# Reading a minibinder's interface with a VapC toxin

The target is a VapC family toxin from a type II toxin-antitoxin system of Brevundimonas. Its site is mostly helical, with adjoining loops, and mixes nonpolar side chains with polar and charged ones.

Target sequence: MAIKVALYEPDSPIAVAALRAQPWSAPDLILSECANIIWKRCRMGDITRDQAMQAVTLIETMNLDVEPGRRLIERAVELAIALDHPAYDCFYIAHAEQLGAPLLTADKKLIAKTRASDATNIEIMGLDDYARKNDL

Starting 94-residue minibinder: QKSDAEQKAALKKALKGAGKSIRKLVGNLSKEQAKEAVKKVLGDDAKDVEFDDDYSESESSRAYRDFLRALAERRGRSAPLDFVAALQEVAREN

Every structure and binding outcome here is computed rather than measured. Each trial makes replacements in the best design so far and is compared with it.

## R to E at position 77 and P to K at position 80

Do these replacements make the binder stickier? No, it is predicted to be less sticky. They reverse a loop charge and remove a proline from helix 4. Neither design settles into a reliable pose, so contacts cannot explain the decline. The starting design stays.

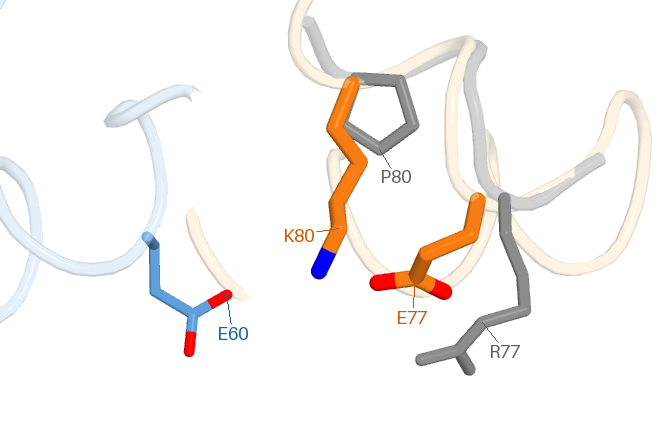
Binder positions 77 (R to E) and 80 (P to K) near target E60, with the old binder laid onto the new pose; old side chains are gray, new ones orange and target residues blue. Each close-up shows one of several predicted models, with close polar atoms joined by dashes; the text follows the consensus of the predictions, so the two can differ.

## L to F at position 68

What does this replacement do to target engagement? It probably makes it much stronger. A previously uncertain placement becomes a defined one, with F68 in helix 3 resting against target T57 and L58. The broad ring plausibly covers this patch better than leucine. F68 is carried forward.

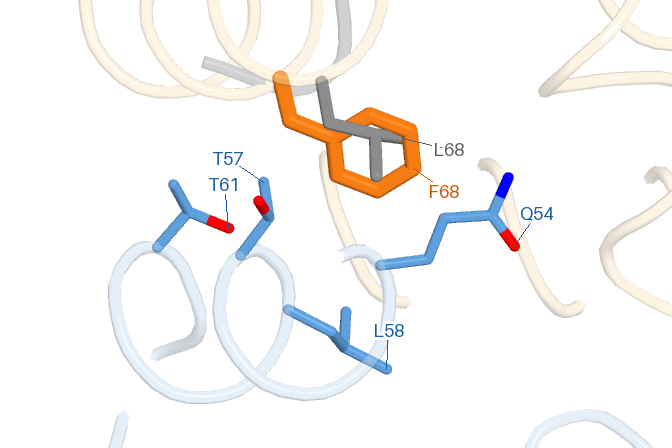
L to F at binder position 68, with target Q54, T57, L58 and T61.

## A to F at position 85

Does phenylalanine here hurt or help? It hurts predicted binding badly. A85 in helix 4 lies against target R20, and with F85 the binder has no dependable placement. There may be room only for a small side chain.

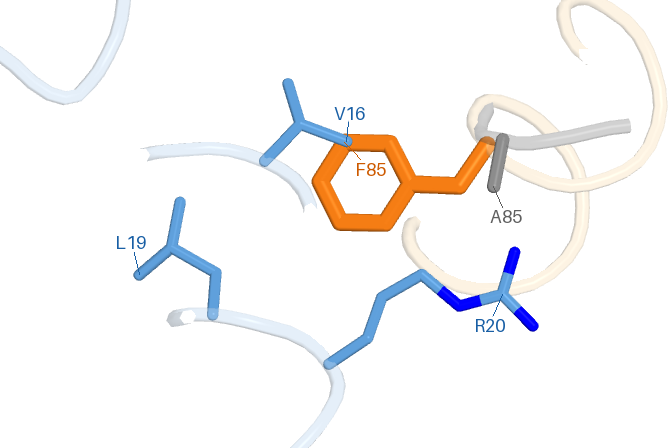
A to F at binder position 85, with target V16, L19 and R20.

## E to N at position 57 and Y to H at position 64

Is the binder improved by these helix 3 replacements? It appears not; modelled binding worsens sharply. Binder E57 sits near the like-charged target D50, while binder Y64 leans on target Q54 and T57. Afterward the pose is uncertain. Losing the larger ring may outweigh any relief from repulsion, but either replacement could be responsible.

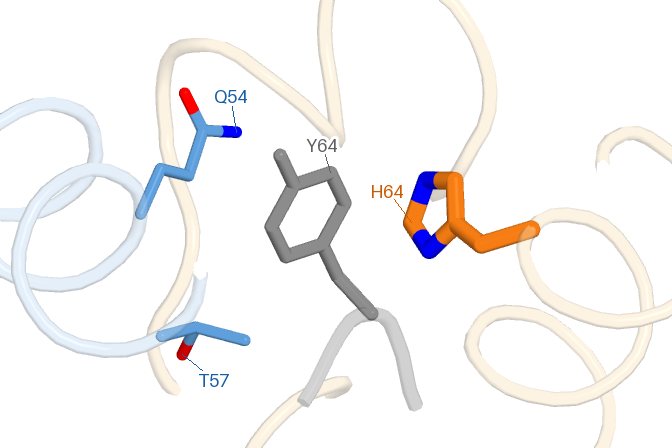
Y to H at binder position 64, with target Q54 and T57 and the variant laid onto the earlier pose.

## E to Y at position 57 and V to Q at position 84

Does this pair make the binder stickier? No, far less sticky in the prediction, with no clear pose. The charge near target D50 goes, but so does V84 in helix 4, which touches target P10, V16 and L58. Polar glutamine may suit those nonpolar neighbours poorly, though its effect is not isolated.

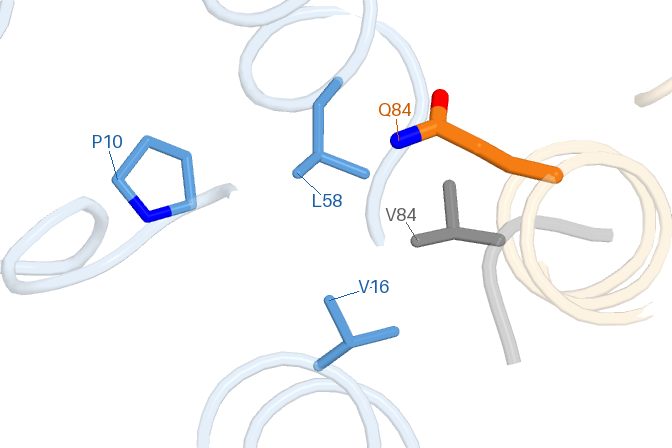
V to Q at binder position 84, with target P10, V16 and L58.

## Q to M at position 88 and E to K at position 93

How does engagement respond to these helix 4 replacements? It probably strengthens. Q88 hydrogen-bonds to the backbone of target P10 and touches target P13 and V16. M88 gives up that bond, keeps the packing and adds target D11, while binder L25 and V84 leave P10. Position 93 makes no lasting contact either way. Flexible, nonpolar methionine may fit this patch better, but the credit belongs to the pair, and both are kept.

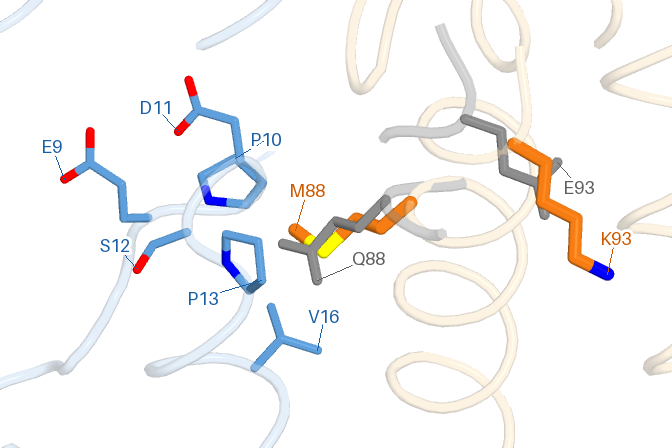
Q to M at binder position 88 and E to K at position 93, with target E9 through P13 and V16.

## M to F at position 88

Does a ring here hurt or help? It hurts greatly, by prediction. M88 nestles against target D11, P13 and V16, whereas F88 leaves the pose unresolved. A rigid ring may be unable to follow a surface that both glutamine and methionine reach.

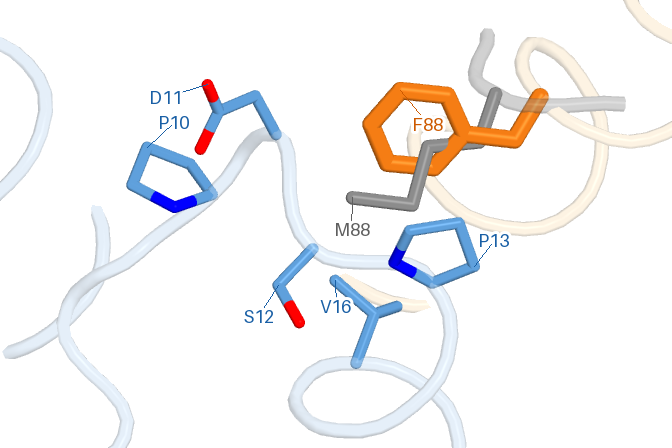
M to F at binder position 88, with target P10 through P13 and V16.

## F to Y at position 68

Is the binder improved by tyrosine? It appears not; computed binding is much worse. F68 presses on target T57, and adding just a hydroxyl leaves no trustworthy pose. That group may be crowded, or buried without a hydrogen-bond partner.

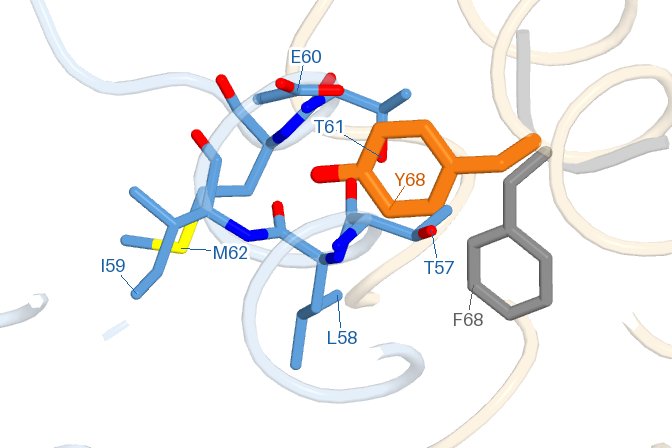
F to Y at binder position 68, with target T57 through M62 and the variant laid onto the earlier pose.

## L to Y at position 81

Does this replacement make the binder stickier? No, it is expected to be far less sticky. L81 in helix 4 sits among target L19, R20, L58 and M62, and Y81 has no settled pose. This largely nonpolar pocket seems ill suited to a bigger, polar-tipped side chain.

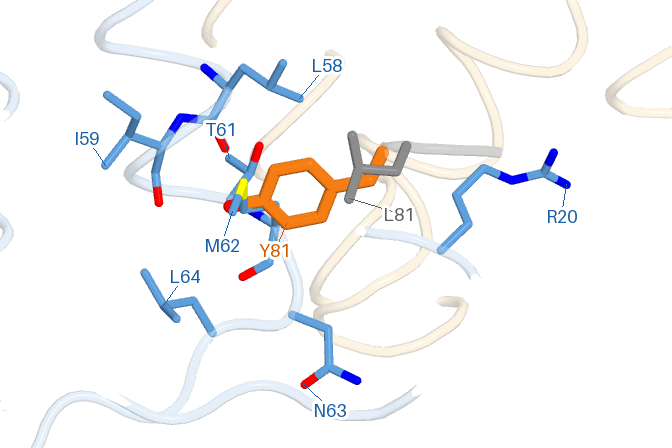
L to Y at binder position 81, with target R20, L58, I59 and T61 through L64 and the variant laid onto the earlier pose.

## D to S at position 82 and A to V at position 85

What follows for engagement? It is probably much weaker. Both helix 4 residues meet target R20, D82 through a salt bridge and A85 through packing, and the variant cannot be placed reliably. Lost charge, added bulk or both could be the cause.

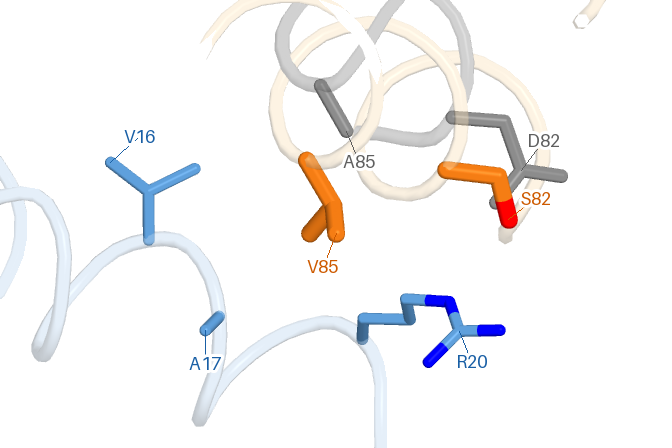
D to S at binder position 82 and A to V at position 85, with target V16, A17 and R20.

## L to M at position 25 and A to S at position 85

Do these replacements hurt or help? They hurt predicted binding. In helix 1, M25 touches target Q54 just as L25 does. S85 still lies against target R20 and adds a hydrogen bond to it. These contacts do not explain the loss, and show that an extra bond need not improve a design.

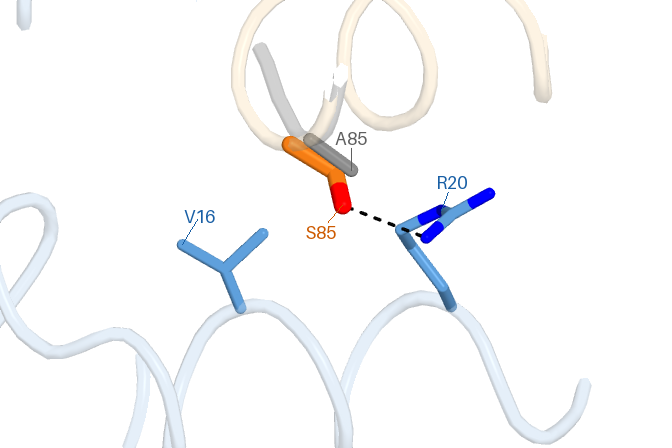
A to S at binder position 85, with target V16 and R20.

## R to E at position 77

Is the binder improved by this replacement alone? It appears not; modelled binding falls steeply. From its loop, R77 packs against target N63, pairs backbones with it, hydrogen-bonds to the backbone of target L64 and forms a salt bridge with target D65. With E77 the pose becomes uncertain, plausibly because glutamate's side chain cannot donate such a bond and would repel D65.

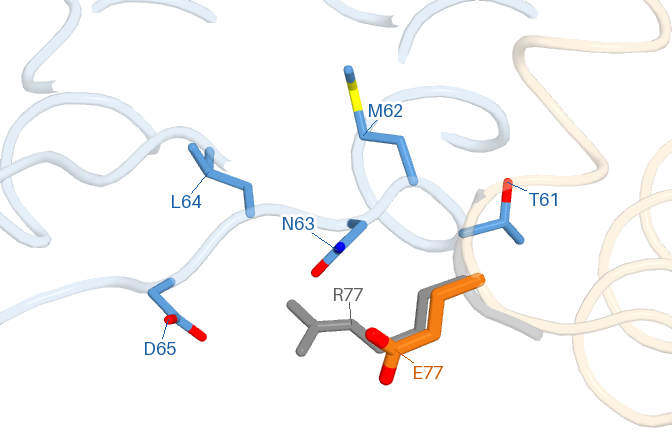
R to E at binder position 77, with target T61 through D65.

## L to I at position 25 and M to V at position 88

Do these branched side chains make the binder stickier? No, much less sticky in the model. Where L25 rests on target Q54, I25 only grazes it and target P10. V88 keeps target P13 but loses D11 and V16. Binder R65 gains contact with target T57, yet the thinner packing at both replaced positions probably matters more.

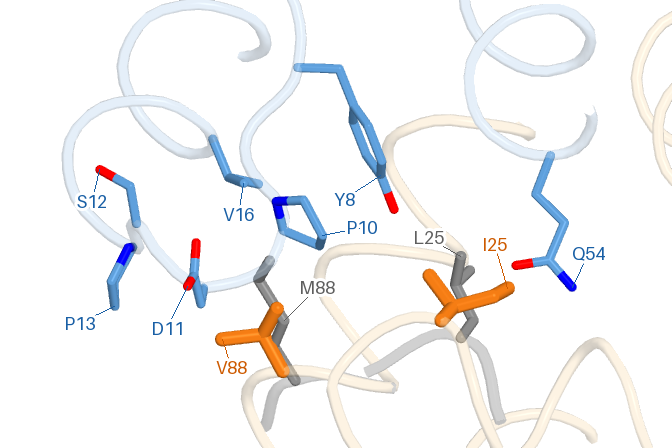
L to I at binder position 25 and M to V at position 88, with target Y8, P10 through P13, V16 and Q54.

## S to Y at position 21 and S to T at position 78

What happens to engagement when these serines grow? It probably weakens greatly, and no convincing pose remains. S21 in helix 1 hydrogen-bonds through its backbone to target Q54, and S78 in helix 4 brushes target N63. Either larger side chain might prevent a close approach.

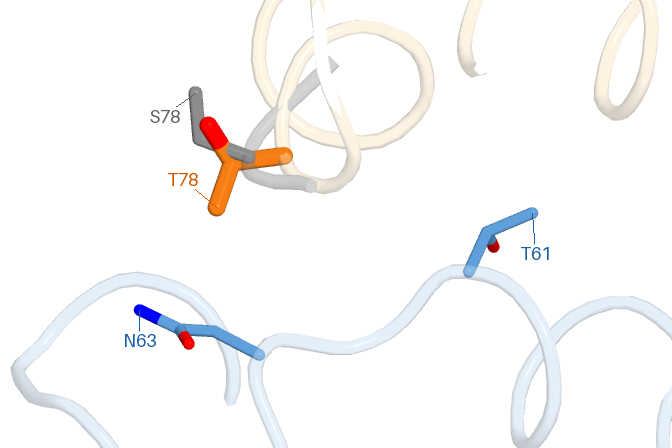
S to T at binder position 78, with target T61 and N63.

## D to A at position 66 and F to L at position 83

Does this pair hurt or help? It helps predicted binding. Neither position, in helices 3 and 4 respectively, holds onto the target before or after, so the effect is presumably indirect. Binder S61 now touches target D50 and hydrogen-bonds to target Q54, and binder S21 bonds to Q54 through its side chain instead of its backbone. Binder L25 stops packing on Q54, and binder E57 eases away from D50. Both replacements are carried forward.

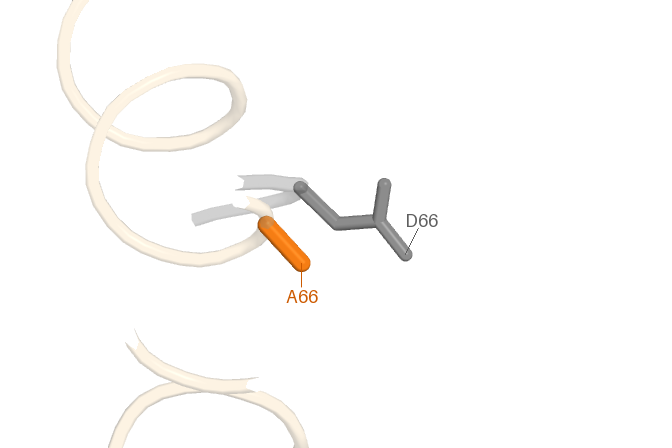
D to A at binder position 66, with no target residue close enough to draw.

## E to K at position 57

Is the binder improved by a positive charge here? It appears not; computed binding worsens. Binder E57 only skims target D50, whereas K57 forms a salt bridge with it, and binder F68 gains contact with target T57. However, binder S61 and R65 lose their grip on target Q54, and binder R77 loses its bond to the backbone of target E60. The bridge may pull the binder out of a better fit.

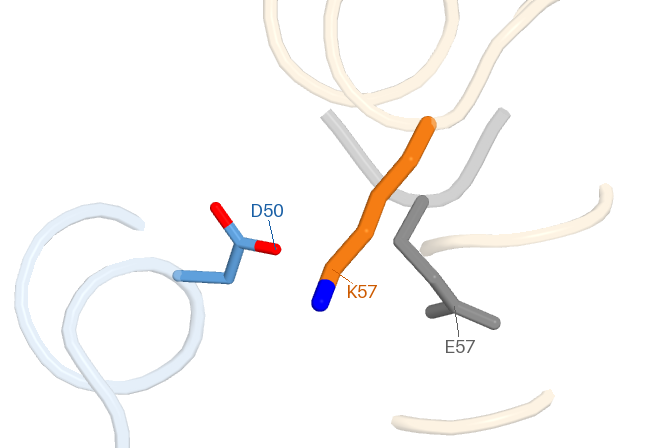
E to K at binder position 57, with target D50.

## E to I at position 57 and M to F at position 88

Do these replacements make the binder stickier? No, it is predicted to be far less sticky, with no firm pose. Binder E57's faint contact with target D50 is gone, as is M88's packing on target D11, P13 and V16. F88 alone was similarly damaging earlier, so isoleucine's own effect is unclear.

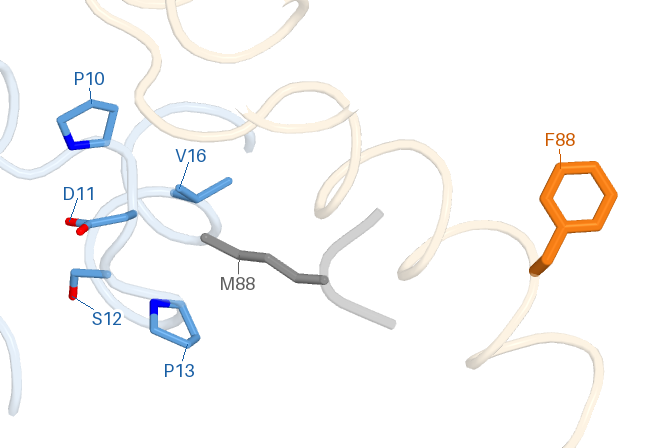
M to F at binder position 88, with target P10 through P13 and V16 and the variant laid onto the earlier pose.

## What the predictions favor

The best design overall comes from the trial at positions 66 and 83, and carries A66, F68, L83, M88 and K93. Its predicted binding is far better than the start's, with a confidently modelled interface.

Final sequence: QKSDAEQKAALKKALKGAGKSIRKLVGNLSKEQAKEAVKKVLGDDAKDVEFDDDYSESESSRAYRAFFRALAERRGRSAPLDLVAALMEVARKN

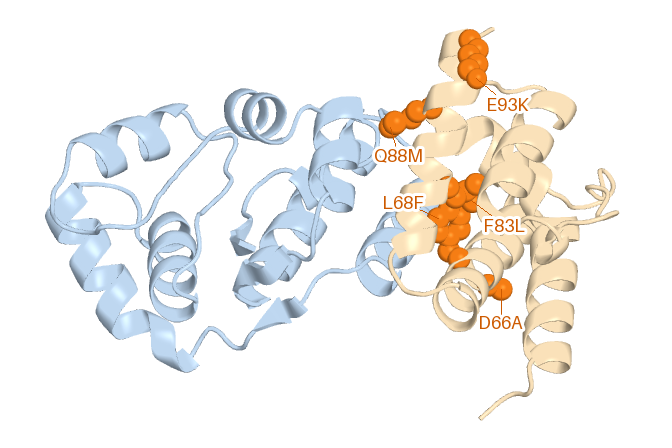
The final complex, with the target pale blue, the binder pale orange and side chains that differ from the start as orange spheres.

The predictions favor closely fitted nonpolar side chains from binder helices 3 and 4: F68 on target L58, L81 among target L19, R20, L58 and M62, V84 on target V16, and flexible M88 across target D11, P13 and V16. Small A85 and acidic D82 meet target R20.

Polar contacts surround this core. Binder S21 and S61 hydrogen-bond to target Q54, against which binder Y64 packs. Binder R65 bonds to target T57, R69 pairs with target E60, and R77 grips the target backbone from E60 to N63.

The predictions disfavor tyrosine at binder positions 68 and 81, phenylalanine at 85 and 88, glutamate at 77 and lysine at 57. On this target, a new salt bridge or hydrogen bond appears to be worth less than keeping the surrounding fit.